The starting design is a nanobody modelled against the PadR N-terminal domain-containing transcription regulator of a Thermoprotei archaeon. The structures and effects described here are computed predictions, plausible but never verified by measurement.

Target sequence: MSEAPHKAPPSPPPPPPIPPPYPPLARLLPVVILRILKERPLHGYQIAEELNRLLRHEVARPLVYTTLRRMEEQGLVVSRWEISEKGPARRVYHITEEGIEFFNNIIKELKLLRELLDVLIDEEASKNV

Starting design: EVQLLESGGGLVQPGGSLRLSCAASGRSVKLTWMAWFRQAPGKERELVSEISIVGTANYADSVKGRFTISRDNSKNTLYLQMNSLKPEDTAVYYCNAIYARRGEATDYWGQGTLVTVSS

A model of the two together, with the target as the first chain:
């Protein structure tokens, strides 16, 4: 009795929640990572440290590595193993030509968005005055 | 195919100056990570200076304040200005460029140019 499995499948699950509107730092991580790698190729742990410094916020290491893996699958970065004589092999990430173009295009869109947001924010401030 | 051709090495006395050049052909050096490495006899090749795809320069501690890296995109050429040279700077200096595309990063190296600092 105490050893009988109780693995009957549950009732149909509820529908998944509607995803929230895209927020903040997680969607920007690829852009910030590309900015970091434009300065120099880096190991994953160095990228995580630079992210924490630039964002003034500790970003979970698993999220950084998951993001890097996806970016490589999308061709925005490429990694190579560098073997150290004094330590374990480490992956060094390089921004690709495709990653540079993607970054430049995103920056152009962000500049336009900033201008639009300035207009919207000013209009709301005027209504409250 | 990318080729890197170094020049400007030579014999110089301590305290002297040299300017190394690395002319690239085959592809533009614009938006490319480039570096100067050096190798003294019997030693490992070491990074001397690097310049990022956005033009940010970094230097090994041993050369800070004495060496200046720069890139002239119109001449497709990387430079290393070496001032206040010391006998410890004696080495073969190599130019390096890394071109990265989806799925690959390729290193290109010059042939090296010898710098000898001796009284």
């Amino acid at each position: 009795m105490s050893e009988a499995p109780h693995k009957a499948p549950p009732s149909p699950p509820p529908p998944p929640p509607i995803p929230p509107p895209y927020p903040p730092l997680a969607r920007l991580l690829p852009v910030v990572i590309l900015r970091i790698l434009k300065e120099r190729p880096l190991h994953g742990y160095q990228i995580a440290e630079e992210l924490n410094r630039l964002l003034r916020h500790e970003v979970a290491r698993p999220l950084v590595y998951t993001t890097l893996r996806r970016m490589e699958e999308q061709g925005l970065v490429v990694s190579r193993w560098e073997i150290s004589e004094k330590g374990p092999a480490r992956r060094v990430y390089h921004i690709t030509e495709e990653g540079i173009e993607f970054f430049n295009n995103i920056i152009k869109e962000l500049k336009l968005l900033r201008e639009l947001l300035d207009v919207l924010i000013d209009e709301e401030a005027s209504k409250n005055v | 195919e990318v080729q890197l051709l170094e020049s400007g090495g030579g014999l110089v006395q301590p305290g002297g100056s040299l300017r190394l050049s690395c002319a690239a052909s085959g592809r533009s050096v614009k938006l490319t990570w480039m570096a100067w490495f050096r190798q003294a006899p019997g030693k490992e090749r070491e990074l001397v200076s690097e310049i990022s795809i956005v033009g940010t320069a970094n230097y090994a501690d041993s050369v800070k304040g004495r060496f200046t890296i720069s890139r002239d995109n119109s001449k497709n050429t990387l430079y290393l200005q070496m001032n206040s040279l010391k006998p410890e700077d004696t080495a073969v200096y190599y130019c390096n460029a890394i071109y990265a595309r989806r799925g690959e990063a390729t290193d290109y190296w010059g042939q090296g140019t010898l710098v000898t600092v001796s009284s």

Residues are numbered sequentially along each chain. The binder's CDR2 lies against target K38, E39 and R40, while CDR1 reaches target P41, E97 and I100. CDR3 spans target E73 to G75, R80, H94 and T96 to E98. Salt bridges join binder R27 and R101 to target E97, binder E50 to target R40, and binder D107 to target R80. This design is the first reference, the best so far, from which each candidate is made and against which it is judged.

With S to N at position 52 and R to N at position 102, the binder likely ranks far below the reference. In the reference, S52 in CDR2 rests on target E39, and R102 in CDR3 touches target G75 and hydrogen-bonds to E73, Q74 and E98. The candidate cannot be placed reliably, and the two effects cannot be separated.

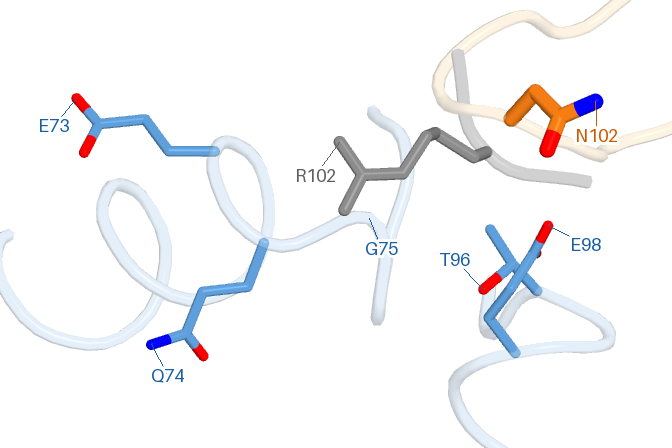
R to N at position 102 near target E73, Q74, G75 and E98, with the old side chain gray, the new one orange and target residues blue. Here and below, any dashes link polar atoms that lie close in one sampled model; the text goes by what most predictions agree on, which may be fewer bonds.

If the binder undergoes S to I at position 52 alone, its complex is predicted to form far less readily. No dependable pose emerges. A branched, nonpolar side chain may not fit where serine meets target E39.

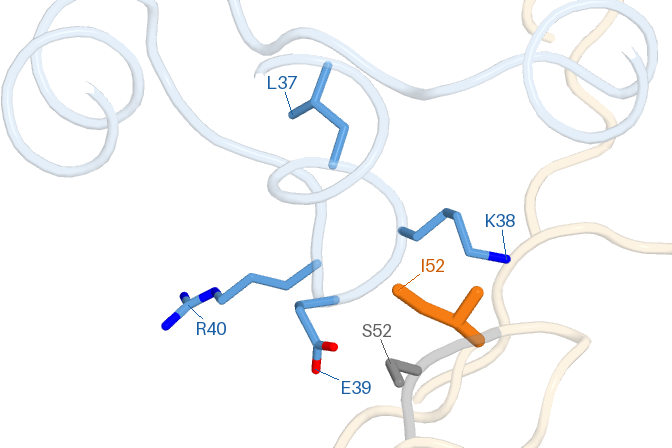
S to I at position 52, beside target K38, E39 and R40.

For S to H at position 52, the predicted effect on binding is strongly unfavorable. Again the placement is uncertain. Histidine can hydrogen-bond, so polarity alone seems insufficient beside target E39, and size may matter.

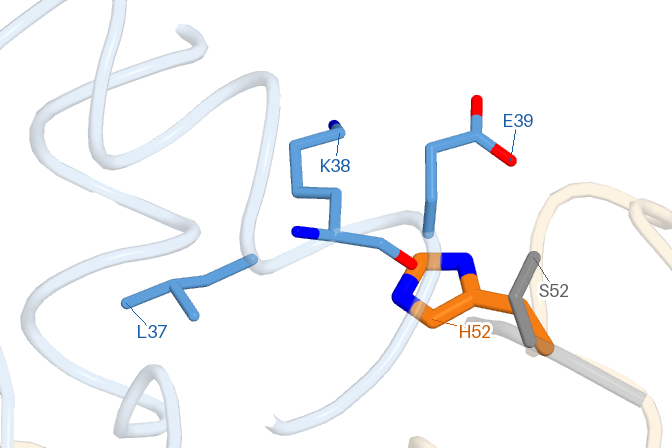
S to H at position 52, laid onto the earlier pose beside target L37, K38 and E39.

With G to P at position 103, the binder likely ranks below the reference. This CDR3 glycine only grazes target V78, and the candidate has no trustworthy pose to compare. The loop may need a backbone shape that glycine adopts more easily.

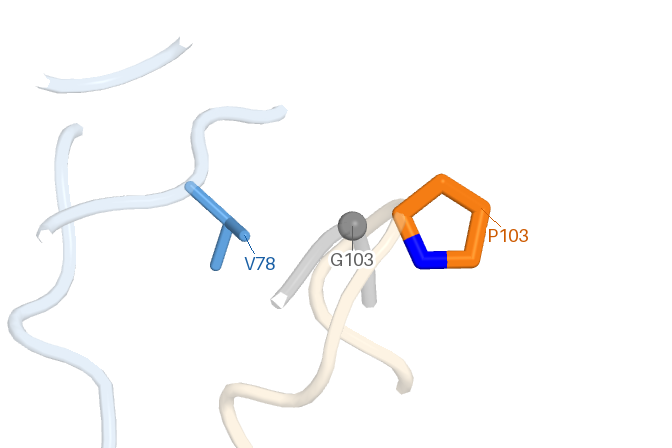
G to P at position 103, near target V78.

Given I to F at position 53 and R to S at position 102, the complex is expected to form about as readily, so the reference stays. In CDR2, F53 keeps contact with target K38 and I100 and adds I95, but loses a backbone hydrogen bond to K38. Binder S102 gives up the bonds to target E73 and Q74 while retaining G75 and E98, and binder L31 gains contact with target E97. Gains and losses may cancel, or each may be minor.

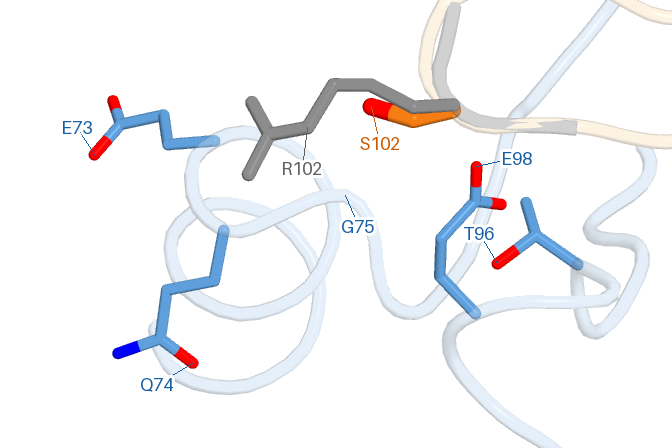
R to S at position 102, near target E73, Q74, G75 and E98.

For W to I at position 33, the predicted effect on binding is favorable. Both side chains sit against target P41 from CDR1. Elsewhere, binder A105 gains a backbone hydrogen bond to target R80, and binder I53 eases off target K38. A smaller hydrophobic residue may cover the proline adequately while letting CDR3 settle. This candidate becomes the reference.

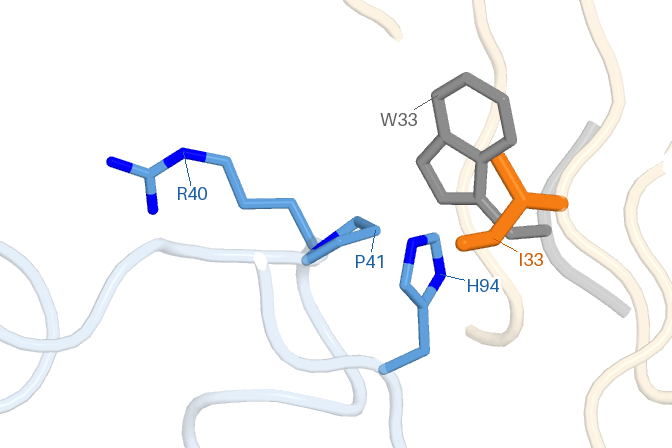
W to I at position 33, with target R40, P41 and H94.

With A to I at position 105, the binder likely ranks above the reference. The CDR3 alanine meets only target R80, whereas isoleucine spreads across the strand residues V78, S79, R80 and H94. Covering that surface plausibly outweighs losing the backbone bond to R80 and the contact of binder A100 with target T96. The change is carried forward.

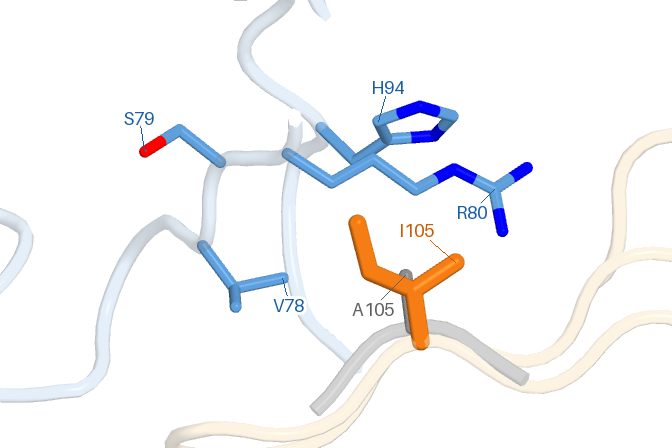
A to I at position 105, with target V78, S79, R80 and H94.

If the binder undergoes N to R at position 58, its complex is predicted to form about as readily. The CDR2 asparagine has no lasting contact, while arginine reaches target R40. Repulsion between the positive charges may offset the added packing. The change is not kept.

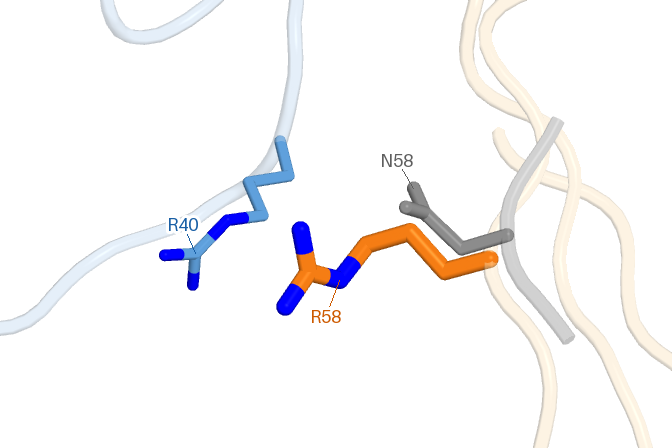
N to R at position 58, beside target R40.

For I to L at position 33 with Y to R at position 99, the computed effect on binding is favorable. Binder L33 stays on target P41. In CDR3, Y99 scarcely reaches target E97, whereas R99 lies against it and forms a salt bridge. CDR1 trades contacts: K30 gains target E97, R27 loses its bridge to that glutamate, and L31 leaves target E97 and I100. Binder T56 also settles against target E39. The new charge pair is an appealing explanation, but neither change is tested alone. Both enter the reference.

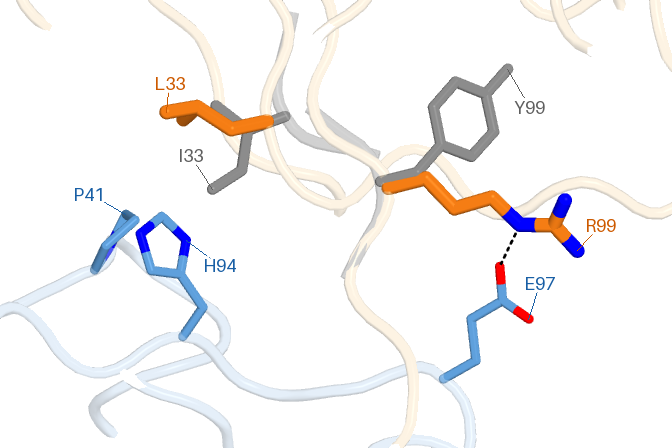
I to L at position 33 and Y to R at position 99, with target P41, H94 and E97.

With V to Y at position 54 and R to H at position 102, the binder likely ranks below the reference. Binder H102 preserves the contacts with target G75 and E98. In CDR2, V54 touches target K38 and E39, but Y54 touches only K38, and binder S52 loses its hydrogen bond to K38 and its packing on E39. The ring may displace CDR2, though the histidine could also contribute.

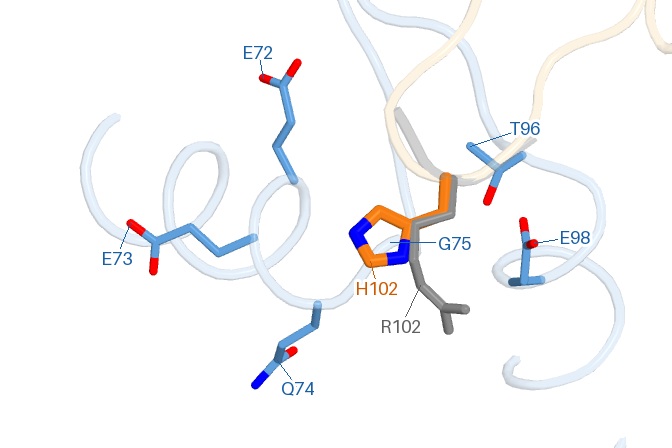
R to H at position 102, near target E73, Q74, G75 and E98.

After S to K at position 52, the complex is expected to form far less readily. In the current reference, serine hydrogen-bonds to the backbone of target K38 and E39. Lysine lies along target E39 and R40 without those bonds, while binder L33 and T56 lose their packing on target P41 and E39, respectively. Its length probably disturbs the fit, despite the nearby negative charge.

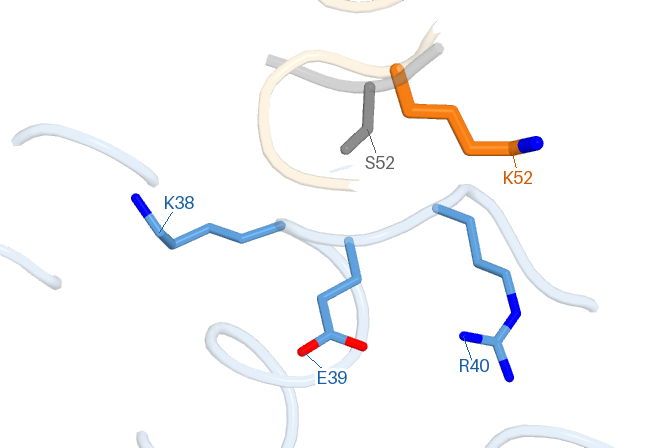
S to K at position 52, beside target K38, E39 and R40.

For G to D at position 103, the predicted effect on binding is strongly unfavorable. A backbone hydrogen bond with target E73 replaces the faint contact with V78, and the binder shifts on the target. As with proline, losing glycine's flexibility may reshape CDR3, at a cost the new bond does not repay.

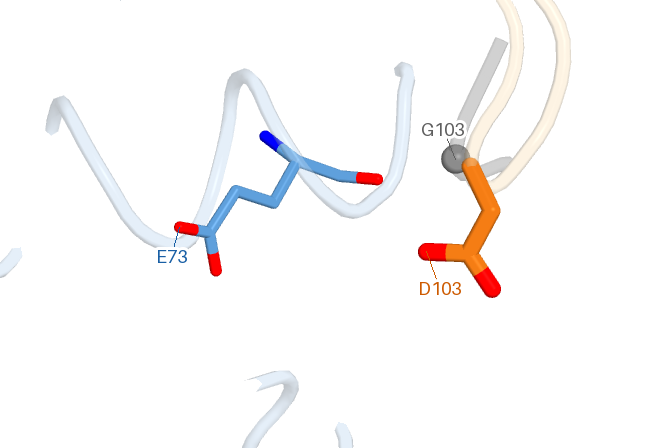
G to D at position 103 near target E73, with the old binder laid onto the new pose.

With K to S at position 30 and T to L at position 32, the binder likely ranks far below the reference. In CDR1, K30 lies on target E97 and I100 and forms a salt bridge with E101, while binder T32 brushes target I95 and I100. Neither replacement holds a contact, and the pose moves. Binder R27 regains its bridge to target E97, but binder S52 loses its bonds to the target backbone and binder T56 comes off target E39. Losing the lysine is a plausible cause, although leucine's bulk cannot be excluded.

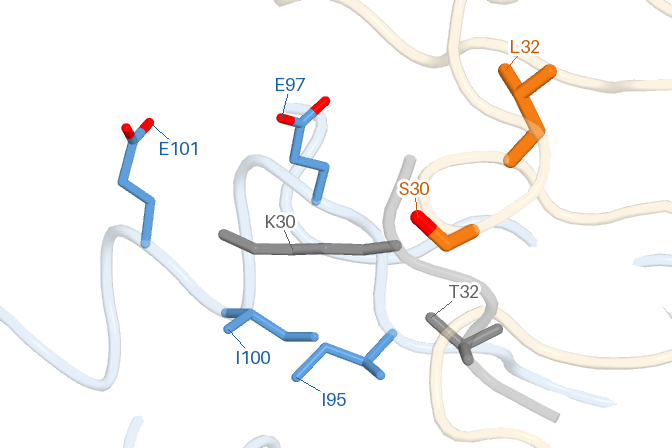
K to S at position 30 and T to L at position 32, with target I95, E97, I100 and E101.

If the binder undergoes T to S at position 32, its complex is predicted to form about as readily, and the reference stands. The marginal contacts with target I95 and I100 disappear, and binder L31 replaces K30 against target E97. Threonine's methyl group seems dispensable, which does not show whether leucine is tolerated.

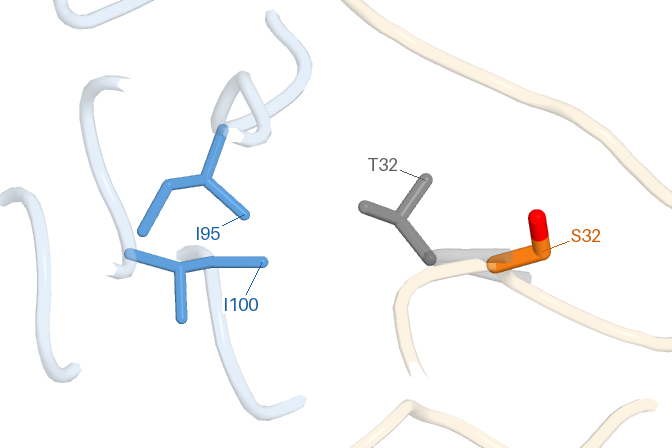
T to S at position 32, near target I95 and I100.

For I to K at position 98, the modelled effect on binding is unfavorable. This CDR3 position still touches target H94, but now brings a positive charge close to target R80, and binder I105 loses target S79. Repulsion probably unsettles the packing on the strands.

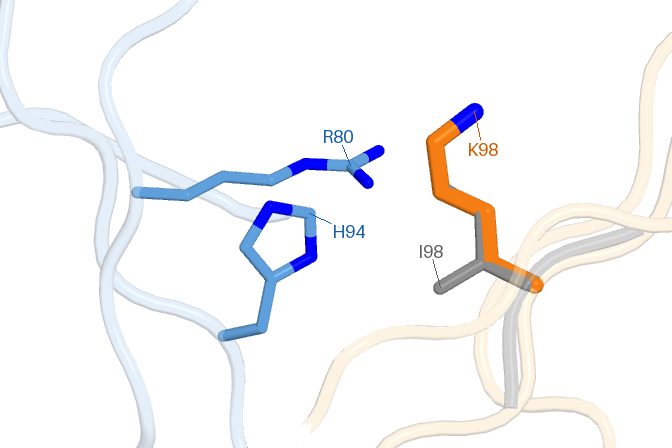
I to K at position 98, with target R80 and H94.

With S to V at position 52, the binder likely ranks far below the reference. Valine touches target K38, E39 and R40 but has no hydroxyl to bond with their backbone. Binder N58 gains target R40, while binder V54, I98 and I105 lose target E39, H94 and S79, respectively. Even a modest nonpolar replacement seems to disturb the interface as far away as CDR3.

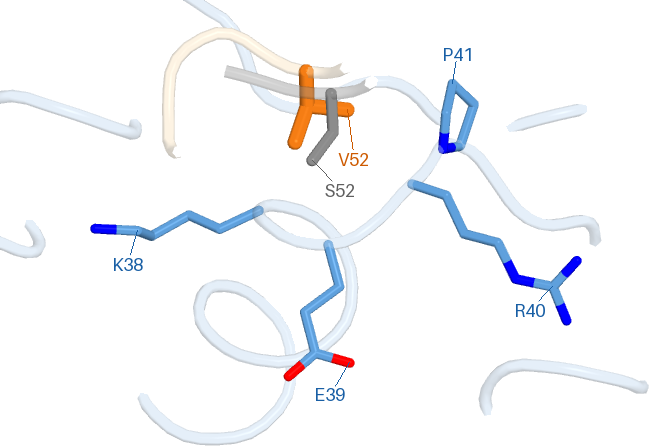
S to V at position 52, beside target K38, E39, R40 and P41.

Given I to T at position 53 and G to I at position 103, the complex is expected to form far less readily. Binder position 53 still skims target K38 but no longer I100, and position 103 remains at the edge of target V78. These contacts do not explain so large a drop. The other replacements of G103 suggest loop geometry, but the threonine may share the responsibility.

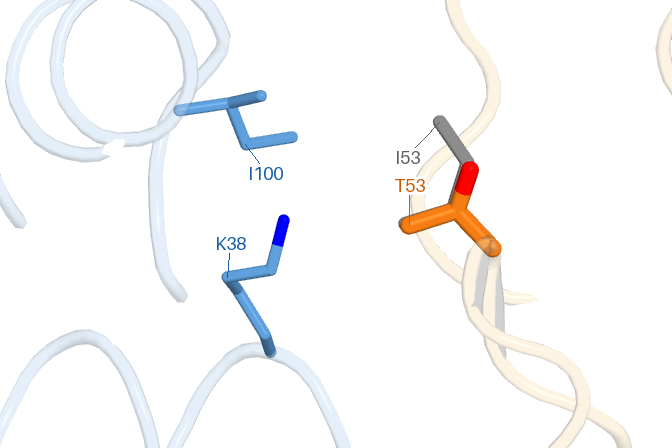
I to T at position 53 near target K38 and I100, with the old binder laid onto the new pose.

The best design overall carries W to L at position 33, Y to R at position 99 and A to I at position 105. It is predicted to rank far above the start as a binder, and its interface is modelled with confidence.

Final design: EVQLLESGGGLVQPGGSLRLSCAASGRSVKLTLMAWFRQAPGKERELVSEISIVGTANYADSVKGRFTISRDNSKNTLYLQMNSLKPEDTAVYYCNAIRARRGEITDYWGQGTLVTVSS

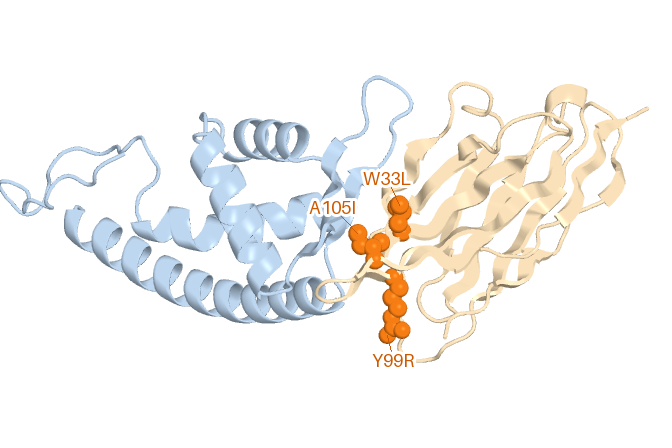
The final complex, with the target pale blue, the binder pale orange and side chains that differ from the start as orange spheres.

For this target, the predictions favor aliphatic side chains at binder position 33 on target P41, position 98 on target H94, and position 105 across target V78 to R80 and H94. Around these they favor complementary charges: binder K30 and R99 facing E101 and E97 on the target's acidic helix, and binder D107 facing target R80. Backbone hydrogen bonds from binder positions 100 and 102 also hold CDR3 to that helix. Small residues appear just as important, with serine at position 52 bonding to the backbone of target K38 and E39, and glycine at position 103 probably serving the loop's shape. The predictions argue against larger side chains at either site and against a positive charge at position 98. Less certainly, since the evidence comes from paired changes, they also discourage removing binder K30 or placing a large ring at position 54.